Reading an antibody interface, one candidate at a time

The starting design is an antibody Fv set against a bacterial protein, the molybdopterin synthase sulfur carrier subunit.

Target sequence: MIQVKVKCFSQVKYVLGKDEMSLALEPGTTSAELEELVRNQAQGKLDKVTLRIAVNQKYIPAEIELKNGDEVAFIPPVQGG

Starting design: VH: QVQLVQSGAEVKKPGESVKVSCKASGYISGIPYNHWVRQAPGQGLEWMGWINPDDGVTQYNEKFKGRVTITADKSTSTAYMELSSLRSEDTAVYYCARGVITPVYWGQGTTVTVSS VL: DIQMTQSPSSLSASVGDRVTITCKASQNNNHRLAWYQQKPGKAPKLLISSASYRLSGVPSRFSGSGSGTDFTLTISSLQPEDFATYFCQQYYRGLTTFGQGTKVEIK

Numbering is sequential along each chain. Binder residues carry VH or VL, and all others belong to the target. Every structure and outcome here is a computer prediction, with nothing measured at the bench.

The Fv spans a strand, a loop and a helix. In CDR-H1, VH Gly30 makes a backbone hydrogen bond with Ala24 on the strand. In CDR-H3, VH Thr102 hydrogen-bonds to Glu26 in the loop, while VH Val100 rests on Leu25 and Leu37. Along the helix, VH Tyr33, Asn52 and Asp55 bond to Gln41, and VL meets Glu33, Glu36 and Asn40. This design is the first parent sequence, meaning the best so far, against which each candidate is judged.

Could VH G30D/P32L with VL Y91H give the binder a tighter hold?

Prediction: No, a far looser hold. No reliable pose emerges, so the new contacts are unknown. The substitutions disturb both the strand, where VH Pro32 lies against Leu23, and the helix, where VL Tyr91 bonds to Asn40. None can be blamed alone.

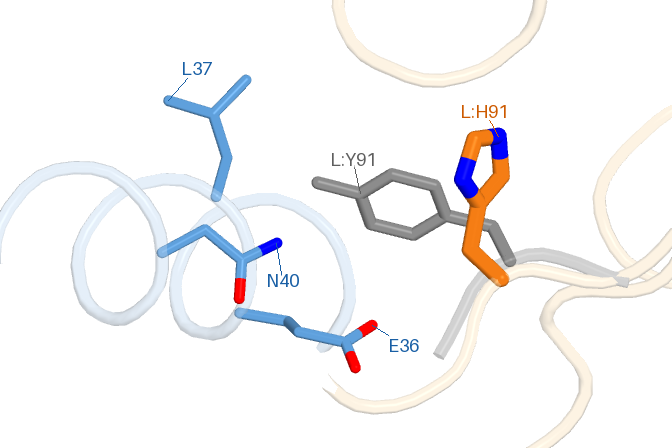
VL Y91H overlaid on the parent pose near Glu36, Leu37 and Asn40, with the old side chain gray, the new one orange and the target blue. These views use one predicted model apiece and draw its polar contacts as dashes; the text follows the consensus of the predictions, so the two can differ.

Is VH G30Y with VL L55G likely to improve, impair or maintain binding?

Prediction: It likely impairs binding severely, and the complex cannot be placed with confidence. A bulky ring may be hard to fit where VH Gly30 meets Ala24. VL Leu55 has no steady target contact, though glycine there could loosen CDR-L2.

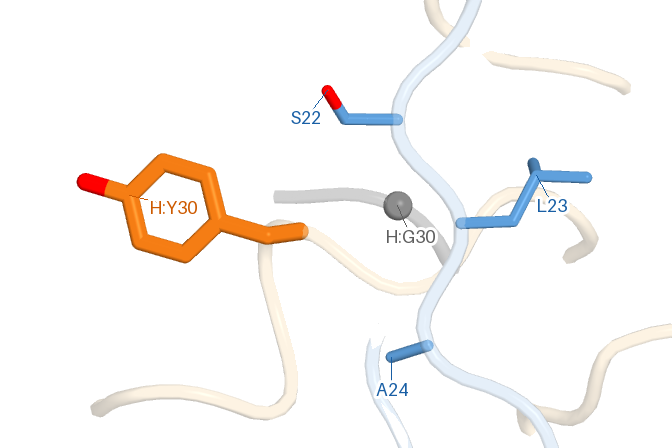
VH G30Y overlaid on the parent pose beside Ser22, Leu23 and Ala24.

Does VH G30K/V104I with VL S49T outperform the parent sequence?

Prediction: No, it is on par. The pose shifts, leaving VH Lys30 only grazing Ala24 and breaking two hydrogen bonds to Gln41. VH Ile104 keeps the contact with Glu26, framework residue VL Thr49 reaches Glu33, and VL Arg32 pairs with Glu35. Gains and losses appear to cancel, and the parent stays.

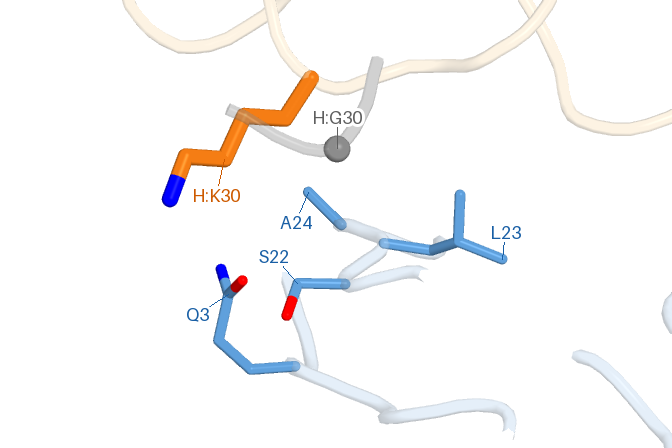
VH G30K near Gln3, Ser22, Leu23 and Ala24.

Would VH G30E/T102Y be a step backward?

Prediction: Yes, binding worsens sharply, with no dependable pose to inspect. Tyrosine may be unable to reproduce the short-range bonding of VH Thr102 to Glu26, but the charge added beside the strand could also matter.

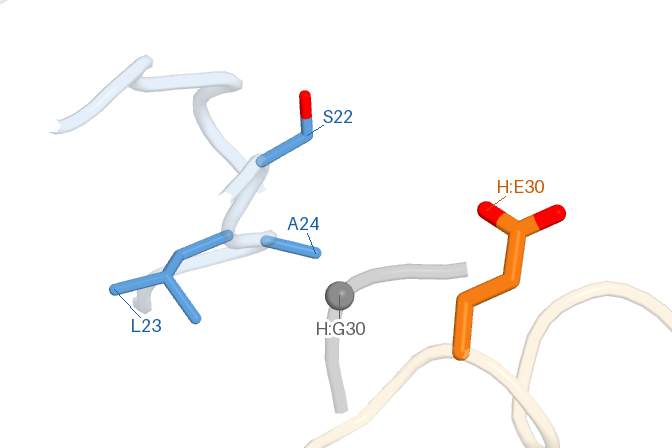
VH G30E overlaid on the parent pose beside Ser22, Leu23 and Ala24.

Could VH S29E with VL L55I tighten the hold?

Prediction: No, the hold stays similar. VH position 29 only skims the strand with either side chain, and VL position 55 remains out of steady contact. VL Tyr53 gains a hydrogen bond to Glu65, without a clear benefit, so the parent is kept.

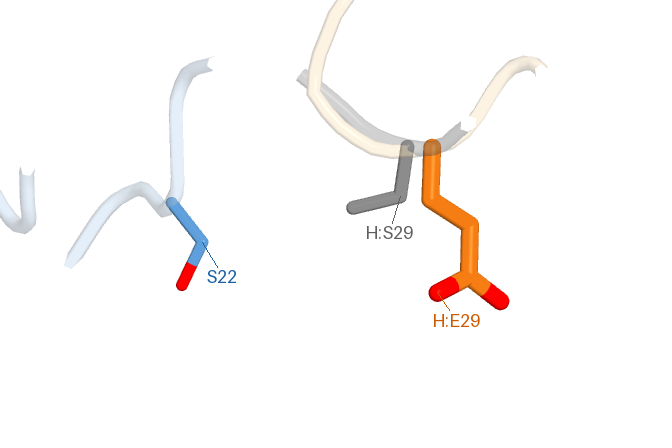
VH S29E near Ser22.

What should VH Y105Q with VL S50R/G94L do to binding?

Prediction: It likely impairs it. VL Arg50 turns serine's hydrogen bond with Glu33 into a salt bridge, and VL Leu94 settles against Asn40. However, VH Gln105 loses a faint touch on Met1, and the contacts of VH Pro32 with Leu23, VH Asp55 with Gln41 and VL Tyr91 with Asn40 disappear. The new charge pair may not repay these losses.

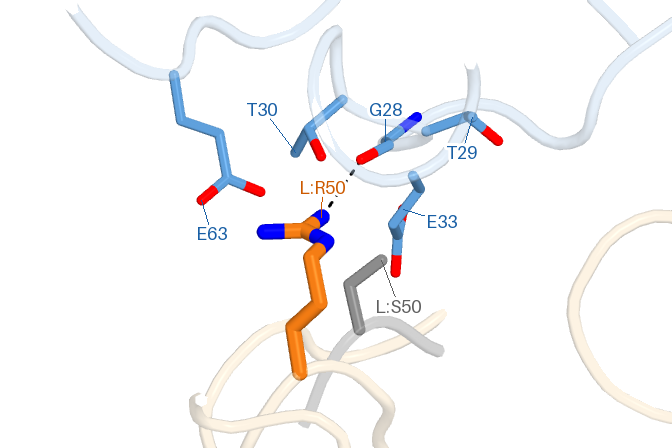
VL S50R among Gly28, Thr29, Thr30, Glu33 and Glu63.

Does VH W50Y with VL R93K/G94E beat the parent sequence?

Prediction: No, it falls far short and yields no convincing pose. In the parent, VH Trp50 and VL Gly94 just brush the helix, and the VL Arg93 backbone bonds to Glu36. A new glutamate near this acidic face could be repelled, though that is only an inference.

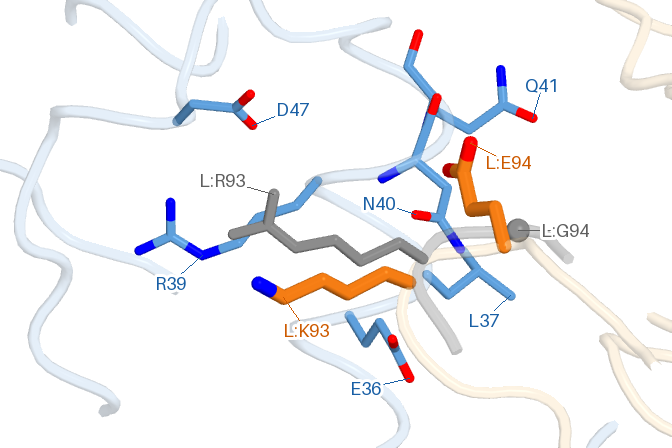
VL R93K/G94E overlaid on the parent pose near Glu36, Leu37, Arg39, Asn40 and Gln41.

Would VH G30T with VL G94L set the binder back?

Prediction: No, it is a step forward. VH Thr30 keeps the backbone bond to Ala24 and adds packing along Ser22, Leu23 and Ala24, as suits a compact, strand-friendly residue. VL Leu94 covers Leu37 and Asn40, and VH Asp54 gains a salt bridge with Lys18. Filling out both glycine sites seems to outweigh lost VL hydrogen bonds to Glu36 and Asn40. This candidate becomes the parent sequence.

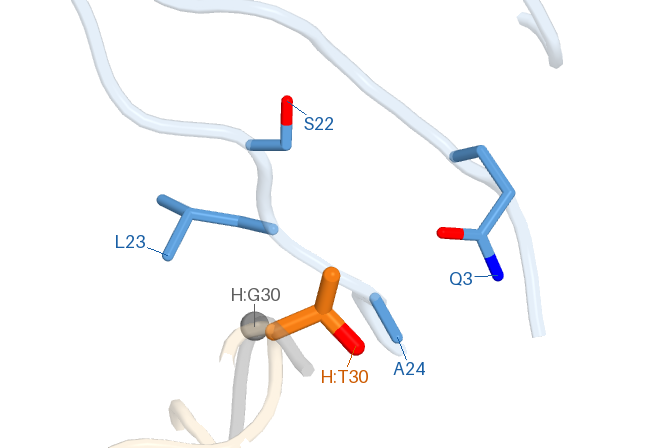
VH G30T beside Gln3, Ser22, Leu23 and Ala24.

Could VH T102S with VL Y91R strengthen the grip?

Prediction: Yes, the grip is tighter. VL Tyr91 has only marginal contact with Glu33 in this parent, whereas arginine forms a salt bridge there, plausibly a better match for the acidic patch. VH Ser102 gives up some packing but keeps both hydrogen bonds to Glu26, and VH Gln59 gains one to Asn40. Both substitutions carry forward.

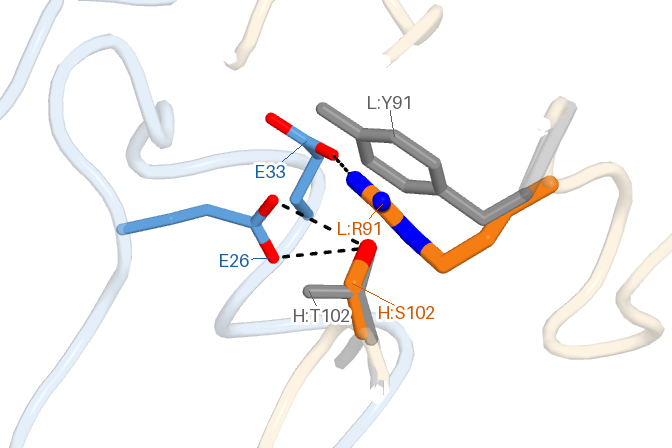
VH T102S and VL Y91R with Glu26 and Glu33.

Should VH D55A/V57T with VL S50I help, hurt or preserve binding?

Prediction: It likely hurts badly. VL Ser50 now hydrogen-bonds to the backbone of Pro27 and Gly28, which the isoleucine side chain cannot do. VH Ala55 drops the bond to Gln41, and VH Thr57 trades packing on Gln43 for a bond to Asn40. Contacts with Leu23 and Leu37 also thin out, so the damage looks widespread.

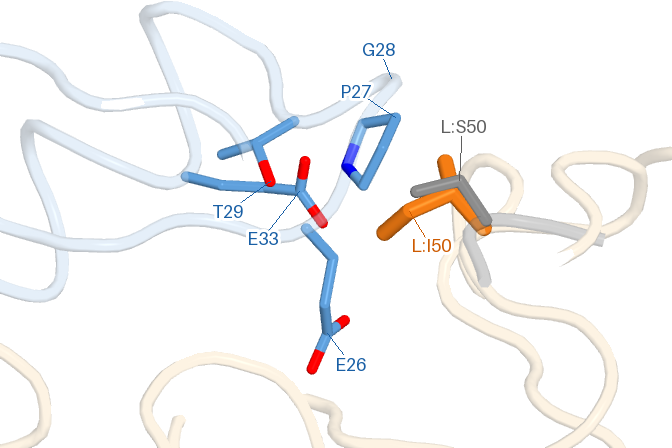
VL S50I near Glu26, Pro27, Gly28, Thr29 and Glu33.

Is VH N52Q/I101K an advance on the parent sequence?

Prediction: No, it underperforms. VH Gln52 gains a bond to Gln41, but VH Asp55 loses its own. VH Lys101 bonds to Thr29 and pairs with Glu33, yet abandons isoleucine's packing on Leu37, as does VH Tyr33. Nonpolar cover may be worth more here than another charge pair.

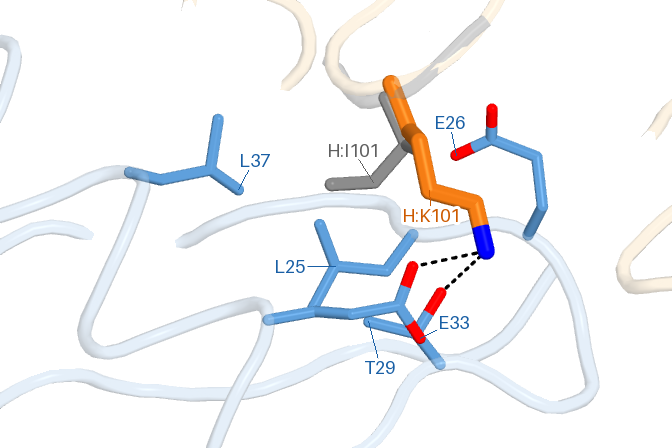
VH I101K among Leu25, Glu26, Thr29, Glu33 and Leu37.

Would VH G56D/I101L with VL N29I lose ground?

Prediction: No, it gains ground. VH Leu101 stays against Thr29 and Leu37 while exchanging contact with Glu26 for Glu33, perhaps a better nonpolar fit. VH position 56 and VL position 29 have no steady target contact before or after, although indirect effects cannot be excluded. All three enter the parent sequence.

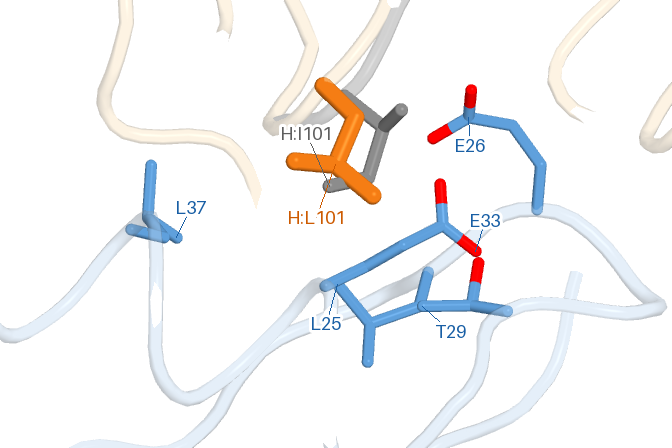
VH I101L among Leu25, Glu26, Thr29, Glu33 and Leu37.

Could VH T30D with VL R32K/R91Y hold the target more firmly?

Prediction: No, far more loosely. VH Asp30 keeps the strand contacts and adds a bond to Gln3. The likelier cost lies in VL, where Arg91 bridges Glu26 and Glu33 in the parent, and Arg32 pairs with Glu36. VL Tyr91 merely leans on Glu26, while VL Lys32 turns to Glu33 and Gly28, leaving one salt bridge where there were several.

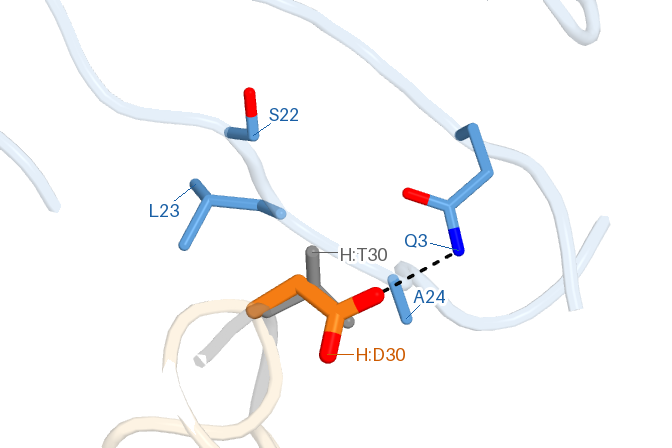
VH T30D beside Gln3, Ser22, Leu23 and Ala24.

How is binding likely to respond to VL S50I/L55G/R93G?

Prediction: It likely suffers greatly. VL Ile50 touches Gly28, Thr29 and Glu33 but again forfeits the bonds to the loop backbone. The glycines remove VL Leu55 from Pro27, where it now rests, and VL Arg93 from its slight contact with Glu36. VH Ser102 also loses a bond to Glu26, suggesting a weaker grasp of the whole loop.

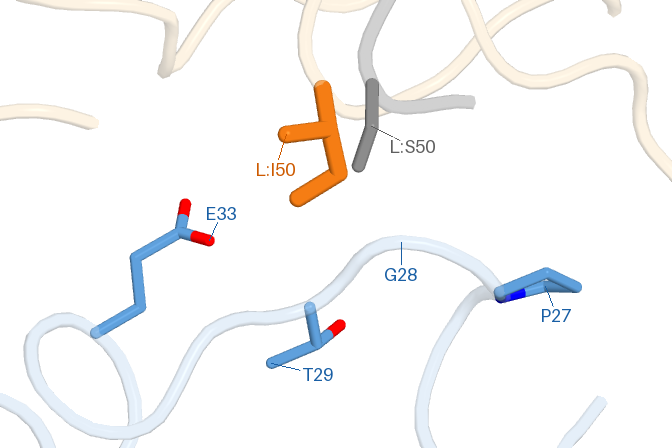
VL S50I near Pro27, Gly28, Thr29 and Glu33.

Does VH V100A/S102W with VL R32G surpass the parent sequence?

Prediction: No, it does worse. The shorter VH Ala100 keeps Leu25 but no longer reaches Leu23. VH Trp102 lies against Glu26 with only its backbone bond left, and VL Gly32 gives up Glu33 and Glu36. New backbone bonds from CDR-H3 to Glu26 apparently fail to compensate.

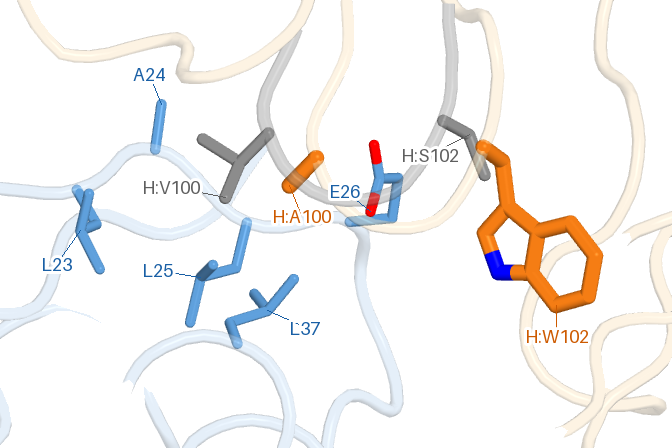
VH V100A/S102W near Leu23, Ala24, Leu25, Glu26 and Leu37.

Would VL R32I/R91A be a backward move?

Prediction: Yes, a large one. VL Ile32 still touches Glu33 and VL Ala91 has no steady contact, so the salt bridges to Glu26, Glu33 and Glu36 all vanish. VH Tyr33 and Asn52 also release Gln41. With only the arginines changed, this is the clearest evidence that they matter as a pair.

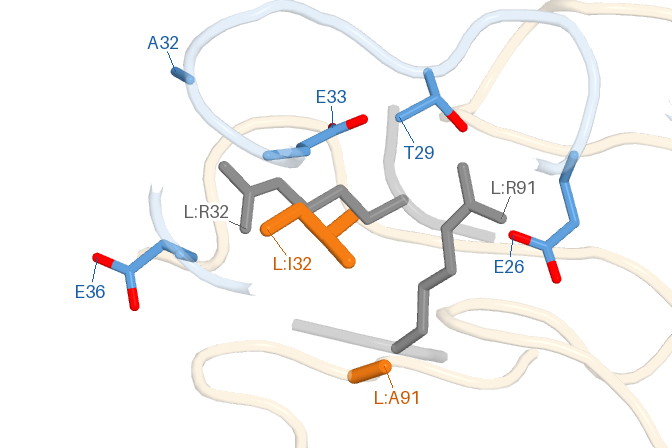
VL R32I/R91A near Glu26, Thr29, Ala32, Glu33 and Glu36.

The best design overall carries VH G30T/G56D/I101L/T102S and VL N29I/Y91R/G94L. It is predicted to bind far better than the start, with a confidently modelled interface.

Final design: VH: QVQLVQSGAEVKKPGESVKVSCKASGYISTIPYNHWVRQAPGQGLEWMGWINPDDDVTQYNEKFKGRVTITADKSTSTAYMELSSLRSEDTAVYYCARGVLSPVYWGQGTTVTVSS VL: DIQMTQSPSSLSASVGDRVTITCKASQNINHRLAWYQQKPGKAPKLLISSASYRLSGVPSRFSGSGSGTDFTLTISSLQPEDFATYFCQQRYRLLTTFGQGTKVEIK

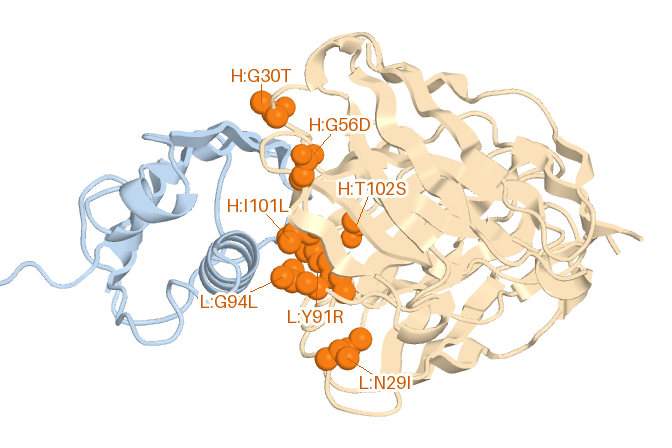
The final complex, with the target pale blue, the binder pale orange and side chains that differ from the start as orange spheres.

What does this target want from a binder?

The predictions favor positive charge facing Glu26, Glu33 and Glu36, supplied by arginines at VL 32 and 91. Placement seems to matter, since candidates with arginine at VL 50 or lysine at VH 101 fare worse despite new salt bridges.

They also favor nonpolar cover for Leu23, Leu25 and Leu37, from VH Val100, VH Leu101 and VL Leu94, with a compact threonine at VH 30 lying along the strand. Small hydroxyl side chains suit the target loop, with VH Ser102 bonding to Glu26 and VL Ser50 to the backbone of Pro27 and Gly28. VH Tyr33, Asn52 and Asp55 provide polar partners for Gln41.

The predictions argue against removing the arginine pair, and against aromatic residues at VH 102, isoleucine at VL 50, and acidic or aromatic residues at VH 30. Because every candidate combines substitutions, these single-position preferences remain inferences.